# Side-chain substitutions in a helical minibinder against YxdL

A lysine at the end of a glycine-rich loop is the most distinctive residue of this site on YxdL, a bacterial ABC transporter ATP-binding protein. It belongs to the Walker A motif, which in this family holds the phosphates of ATP.

Target sequence: MKRIEAERIEKIYGKGDAAVTAVREASFVIEAGEFAAVMGESGSGKSTLLSIIGALNTPTSGRLTVDGVDVYALGQDERADFRRESLGFVFQNFNLISYLTLAENVMLPLAVVRGSKRRKREMAMEALGRVGLSSKAGRLPGQVSGGEQERVAIARAIVNSPPILLADEPTGNLDSKTGKEIMNLICALNREGMTIVMVTHNPEYARYAGKVLHVTDGVLV

The binder has 66 residues and meets the target with two helices.

Starting sequence: EEERLNRANLELHRLQGEYMLERVLEDAGSGSEEEREAGEIALREFSEQLAVDLPALARRIEEASQ

Co-folded model of the target and the binder:
């Protein structure tokens, strides 16, 4: 899988007197196959750091390398390709397309992959099977629970077999029992060799990770 | 159909960008006038990135469908 290295990452929003430093000289390594949690309170810089790791937010200074690739030295098209090929994203609010079936939602990342429609649907069904939802493939997001919507979002994130999964508060909209089920699924993906970076403010979920990076007021401690 | 899924894919990309923007705005602050200005700049930066990324995604989808 892929190793993530950050060297003195800084992110400043705005200019002059209005500037806010969201991340202050963060340096860290997440080894291939590691499950890392980025832990901090709302406004701590943890979401900004995740967006930088996600190739979505150019740092003001510093460098992010993934398996030796300097992500922000890539041109914008190449960086977008890197995001699509290397990263799966899971968000607190699922971001499912409400008028598409569960299977169609899972197929969306495959649009940029060469292959027949039949093969792509098979891949989506396999991914749904991995999250226990094969039998509901034809339903709409509004016809399933929040926990099931989260499982679909996970299936979508992994359907093209990315080496890295980025999860932002993946259980934040779920009750405790359902949240534990989702965490067990994420751990299973990690045991299969996927590198996981999970942002959370909840210490209970951070304990699932093998490494915890604490962020306070933009400082990695 | 294929066109419907392609349009939905562009919509998903926009939703994910908007989601990340809302999350990073918490780090830019939102209570004071100074923090509001930083948030407006962050919004502009993400919007400009989307304006480039969406046509690039559309090109990649077209290329893959050949």

Every structure and outcome described here comes from a model that predicts structures, and none rests on a binding measurement. Each step is compared with the baseline, the best design up to that point. Substitutions are always in the binder.

## 1. D27S

D27S, in the first helix, is predicted to be deleterious. The binder's D27 sits against the target's glycine-rich loop at G43 and G45, with hydrogen bonds to the backbone of G45 and T48 and to the T48 side chain. Serine only grazes this region. A loop suited to phosphate plausibly welcomes a carboxylate, whose charge and reach serine lacks. D27 is kept.

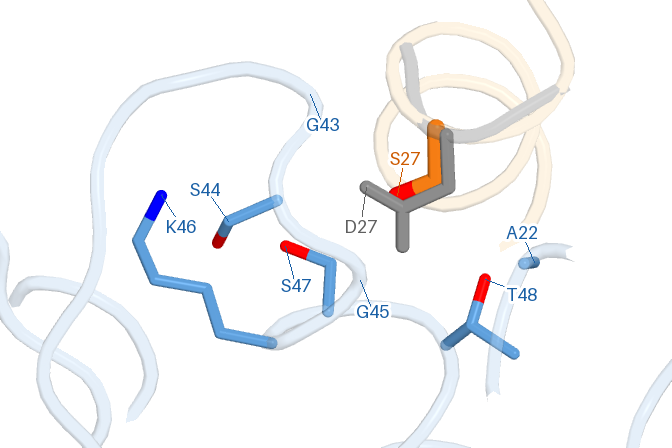
D27S beside target G43, G45, S47 and T48, with the old side chain in gray, the new one in orange and target residues in blue. Only one of the repeated predictions is pictured each time, with dashes for its possible hydrogen bonds; the text counts only contacts that most of the models share.

## 2. A56I

Predicted binding is improved by A56I, in the second helix. Alanine scarcely reaches target D77, whereas isoleucine rests against Q76, D77 and A80 on a target helix. The larger side chain probably fills a gap, since even polar residues offer carbon atoms to pack against.

Other binder residues gain contacts too: Q49 hydrogen-bonds to target Q76, R60 forms a salt bridge with target D77, and A64 meets target V113. A56I enters the baseline.

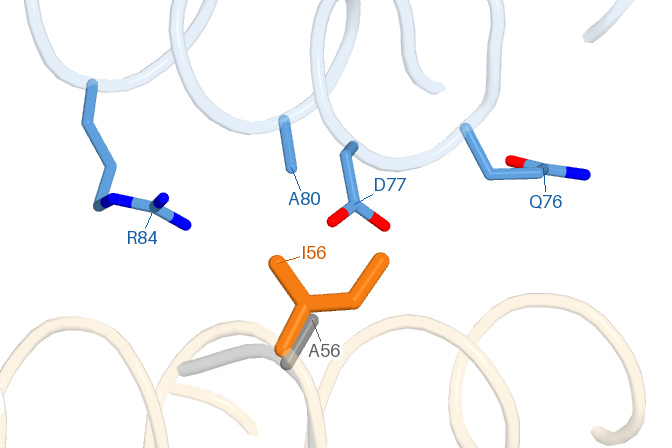
A56I with target Q76, D77, A80 and R84.

## 3. V24N+I61F

With V24N+I61F, predicted binding is reduced. In the first helix, V24 lightly brushes a patch that includes target Y13, T48 and S51, and asparagine adds hydrogen bonds to S51 and the T48 backbone. In the second, phenylalanine extends the contact of I61 from target A111 to V112, but binder A64 loses its packing against target V113 and R114.

The new hydrogen bonds may not repay the cost of stripping water from an amide, or the ring may displace the helix end. The two effects cannot be separated, and neither substitution is kept.

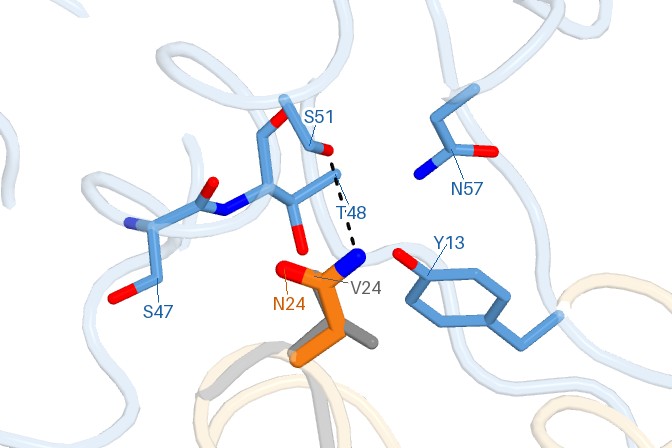
V24N among target Y13, S47, T48, S51 and N57.

## 4. E11A+E45Y

E11A+E45Y is predicted to be strongly deleterious. E11, in the first helix, lies against target I97 and hydrogen-bonds to target Y99, while alanine makes no lasting contact. In the second helix, tyrosine trades the salt bridge between E45 and target K11 for hydrogen bonds to target T58.

Contacts also disappear between binder L12, Q49 and I56 and target N95, Q76 and A80, respectively. Such scattered losses suggest a shift in how the binder sits, which either substitution could cause. The baseline stands.

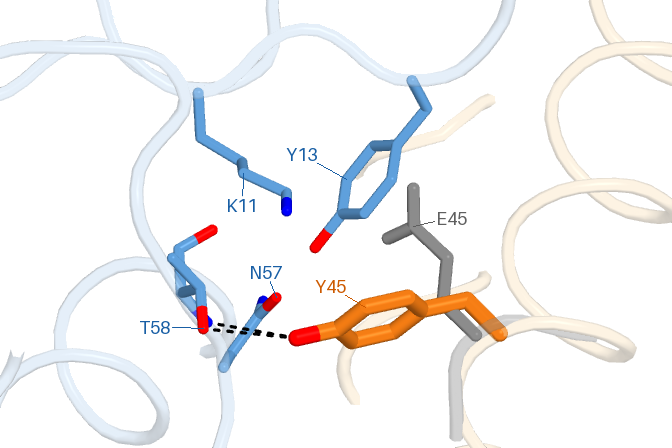
E45Y near target K11, Y13, N57 and T58.

## 5. Y19Q+F46S

The pair Y19Q+F46S reduces predicted binding. From the middle of the first helix, Y19 lies across target F91, Q92, N93 and D168, hydrogen-bonding to D168 and the Q92 backbone. Glutamine retains the F91 and N93 contacts and bonds to target N95 instead. In the second helix, serine gives up the contact of F46 with target N57.

Binder R23 gains packing against target D168 and a salt bridge to E169. Removing two aromatic rings may cost more than this returns, although the share of each is unknown. Both substitutions are dropped.

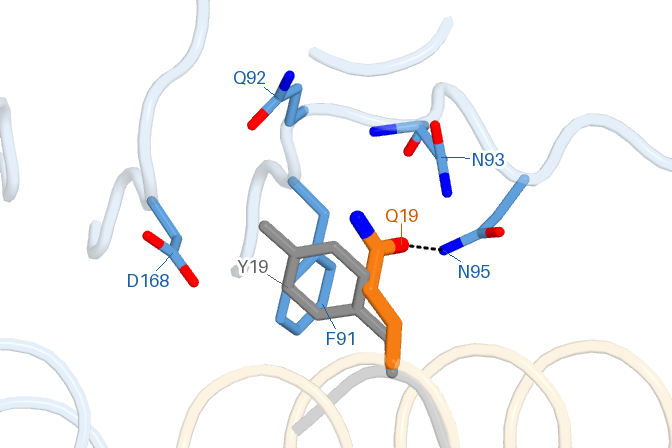
Y19Q with target F91, Q92, N93, N95 and D168.

## 6. L12H+E45D

L12H+E45D is predicted to be deleterious. L12, in the first helix, touches target N95, L108 and R156. Histidine keeps the last two and exchanges N95 for I97. Nearby, binder N9 loses its packing against target L108, while binder R4 gains a hydrogen bond to the target's Y99 backbone. At position 45, the shorter aspartate loses the salt bridge to target K11.

A polar ring may suit the surface around L108 less well than leucine does, but the aspartate could also contribute. Neither is carried forward.

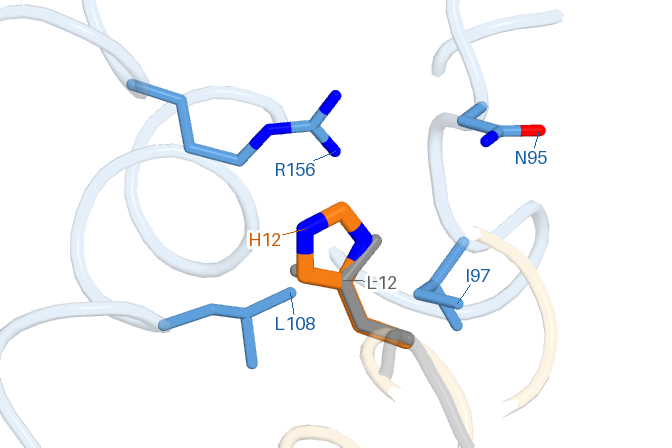
L12H beside target N95, I97, L108 and R156.

## 7. L5F+E11L

Predicted binding is unchanged by L5F+E11L. Near the start of the first helix, L5 contacts target L100 and E104, whereas phenylalanine contacts E104, M107 and L108. Leucine at position 11 preserves the packing against target I97 but cannot hydrogen-bond to Y99.

That bond therefore looks dispensable when the packing survives, unless the phenylalanine offsets its loss. The baseline retains L5 and E11.

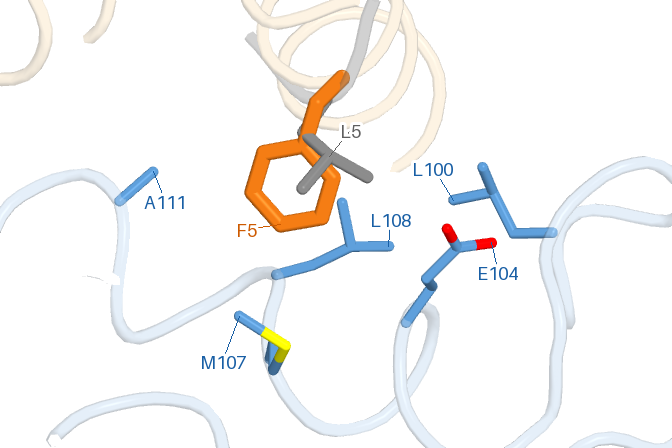
L5F with target L100, E104, M107 and L108.

## 8. A8M+Q49L

A8M+Q49L sharply reduces predicted binding. A8, in the first helix, sits against target Y99 and L100, and methionine reaches I97 as well. However, binder E11 loses its hydrogen bond to target Y99, and binder L12 its contact with target N95. In the second helix, leucine replaces the hydrogen bond from Q49 to target Q76 with packing against target L56.

Methionine may crowd a place where the helix runs close to the target, though Q49L could be responsible as well. The pair is discarded.

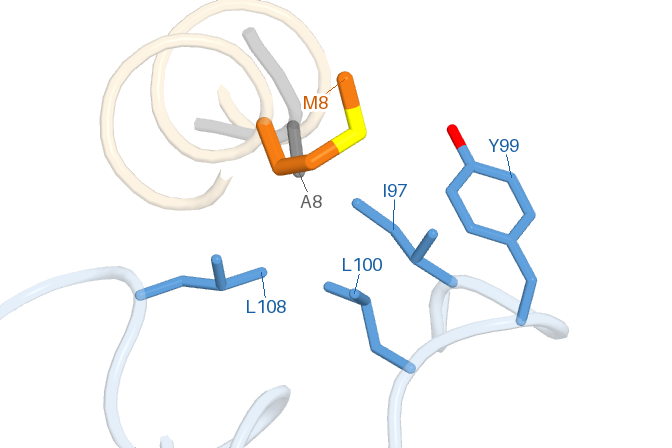
A8M next to target I97, Y99, L100 and L108.

## 9. E34A

E34A, early in the second helix, is predicted to be neutral. Glutamate only skims target D17 and A18, and alanine settles against A18. Three binder contacts lapse: L12 with target N95, E26 with target S42 and E37 with target A18. The glutamate appears to contribute little at this edge of the interface, and the baseline stays as it is.

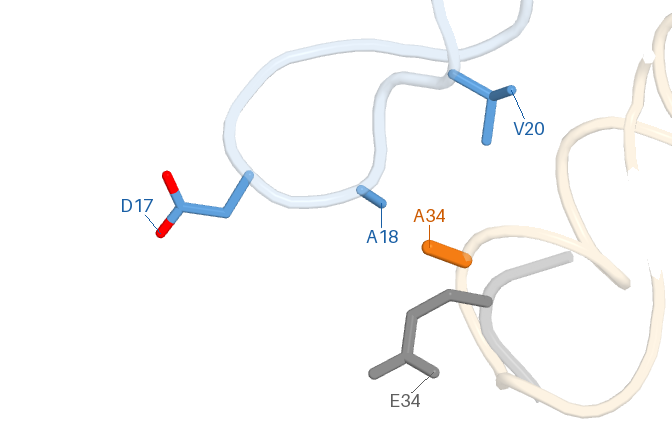
E34A near target D17, A18 and V20.

## 10. V24L+L43R

V24L+L43R is predicted to be beneficial. Leucine at position 24 rests on target T48, which valine only brushes. Position 43, in the second helix, has no persistent target contact as either leucine or arginine. Binder Q16 gains a contact with target N95, while binder E45, F46 and I56 lose theirs with target K11, N57 and A80, so those three seem inessential.

Better nonpolar packing at T48 is a plausible explanation and fits the outcome with asparagine in step 3, but an indirect effect of arginine cannot be excluded. Both substitutions join the baseline.

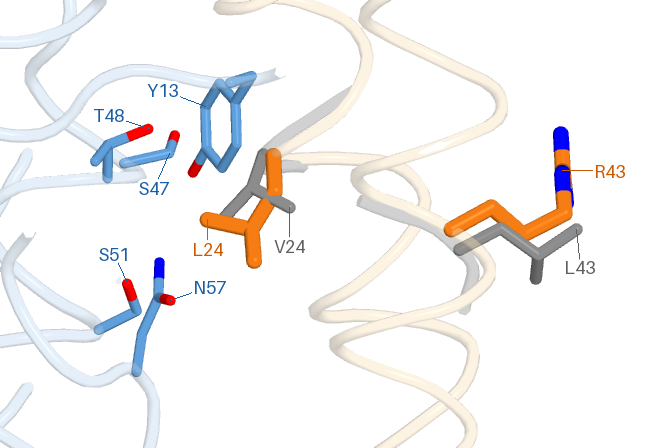
V24L+L43R with target Y13, S47, T48, S51 and N57.

## 11. A38L

With A38L alone, predicted binding is greatly reduced. In the second helix, alanine and leucine both touch target Y13 and V20, so the local contacts do not explain the result. Farther away, binder A8 parts from target I97 and Y99, binder E1 loses a salt bridge to target K117, and binder Q49 gains a hydrogen bond to target T58.

One reading is that the extra bulk levers the binder out of position. A38 is retained.

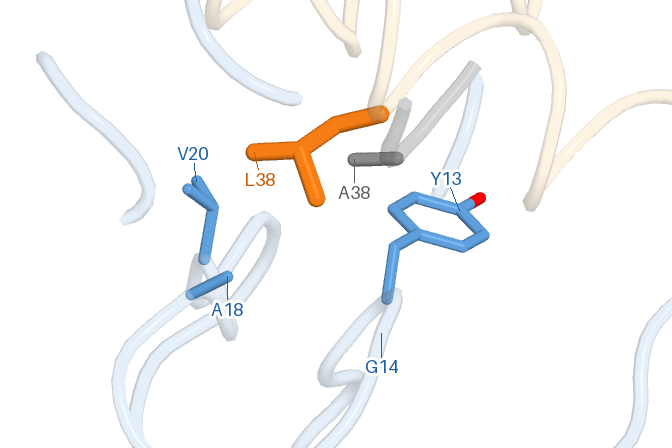
A38L beside target Y13, G14, A18 and V20.

## 12. R23K

R23K, in the first helix, leaves predicted binding unchanged. Arginine forms a salt bridge with target D168 and a hydrogen bond with S47, but also lies near the positive charge of target K46. Lysine exchanges all of these for a hydrogen bond to target Q92, and the bridge from binder E1 to target K117 is lost.

The new bond and the relief of repulsion may balance the lost attractions. R23 remains in the baseline.

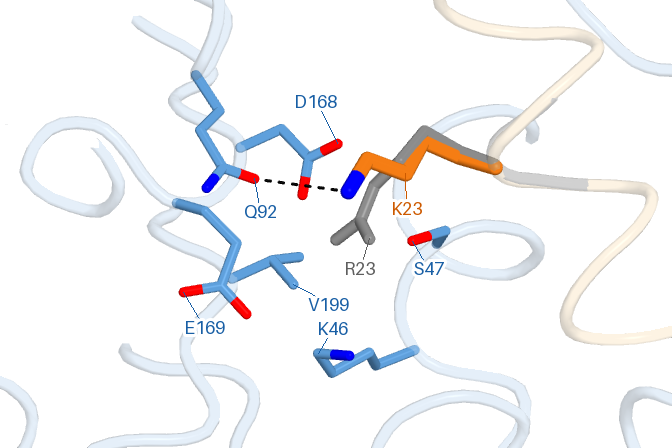
R23K among target K46, S47, Q92, D168 and E169.

## 13. E34A

Applied to the baseline that now carries V24L+L43R, E34A is again predicted to be neutral. Glutamate and alanine both lie against target A18, suggesting that this contact needs little beyond the first side-chain carbon. Binder E1 loses its salt bridge to target K117 with no evident cost. The substitution is not adopted.

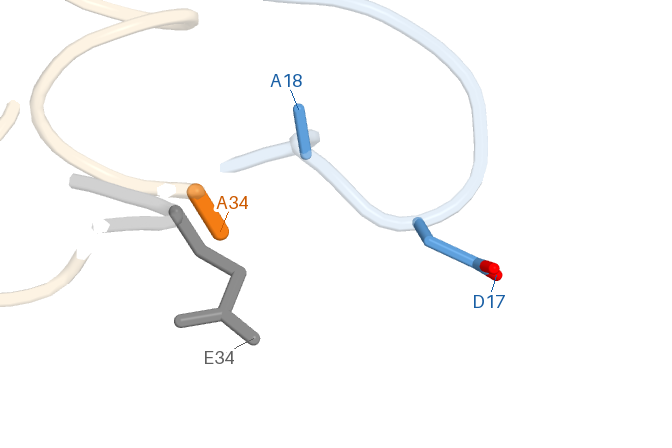
E34A with target D17 and A18.

## 14. L5M+Y19A

For L5M+Y19A, predicted binding is unchanged. Methionine keeps the contacts of L5 with target L100 and E104. Alanine at position 19 retains only target F91, giving up Q92, N93 and D168. Binder R23 gains packing against D168 and a salt bridge to target E169, binder L15 replaces L12 against target N95, and binder E1 separates from target K117.

Neighbouring residues, or the methionine, may compensate for the missing ring. Losing Y19 is thus unlikely to be the whole explanation for step 5. Neither substitution is kept.

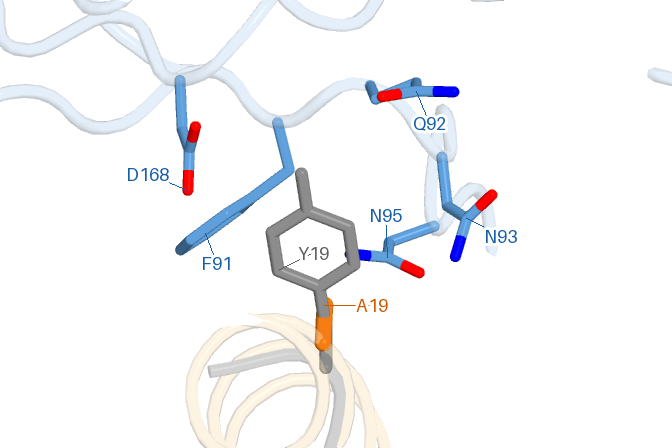
Y19A beside target F91, Q92, N93, N95 and D168.

## 15. N9A+A28I

N9A+A28I, both in the first helix, improves predicted binding. N9 lies against target L108 and hydrogen-bonds to its backbone, whereas alanine makes only glancing contact with L108 and A111. Isoleucine at position 28 keeps the contact with target Y13 and adds V20.

Binder D27 gains a hydrogen bond to the target's S47 backbone, binder A8 exchanges target I97 and Y99 for L108, and binder L12 leaves target N95. Fuller packing at one end of the helix and a smaller side chain near the other may both help, but neither is tested alone. Both are carried forward.

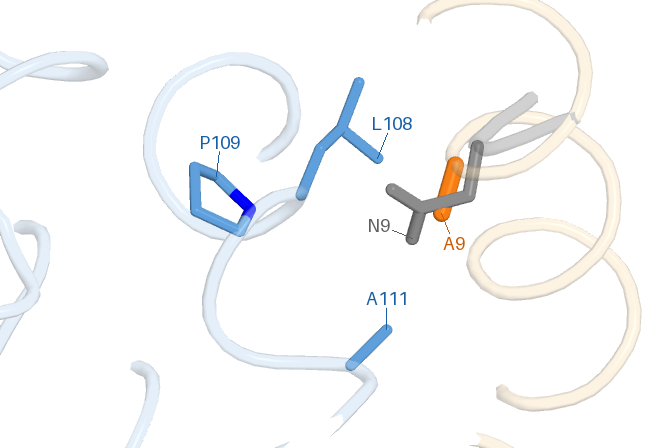
N9A near target L108, P109 and A111.

## The final design and what the target favors

The best design overall is N9A+V24L+A28I+L43R+A56I. Its predicted binding is greatly improved over the start, and its interface is modelled with confidence.

Final sequence: EEERLNRAALELHRLQGEYMLERLLEDIGSGSEEEREAGEIARREFSEQLAVDLPILARRIEEASQ

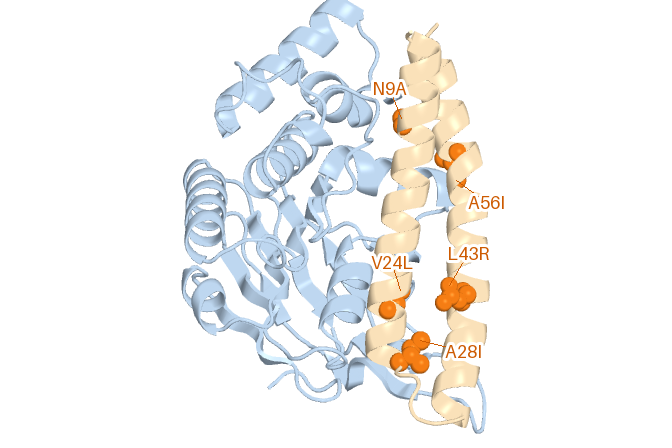
The final complex, with the target in pale blue, the binder in pale orange and the side chains that differ from the start as orange spheres.

The clearest preferences come from single substitutions. The predictions favor aspartate at binder position 27 against the glycine-rich loop, a small residue at 38 beside target Y13 and V20, and isoleucine at 56 against target Q76 and D77. Paired substitutions, with less certainty, favor larger aliphatic residues at 24 and 28, alanine at 8 and 9, and leucine at 12.

In the final model, binder Q16, Y19 and M20 cover target F91, while binder R4, D53, R59 and R60 form salt bridges with target E104, R83, D77 and D81, respectively. Of these binder residues, only Y19 is varied. Positions 5, 11, 19, 23 and 34 each accept a replacement in at least one setting, so a contact in the model need not be a requirement.

The predictions argue against serine at 27 and added bulk at 38, and more tentatively against bulk at 8 or polar residues at 12 and 24. They favor a binder that keeps its carboxylate at the phosphate-binding loop, stays small where its helices already lie close to the target, and adds nonpolar bulk where there is room.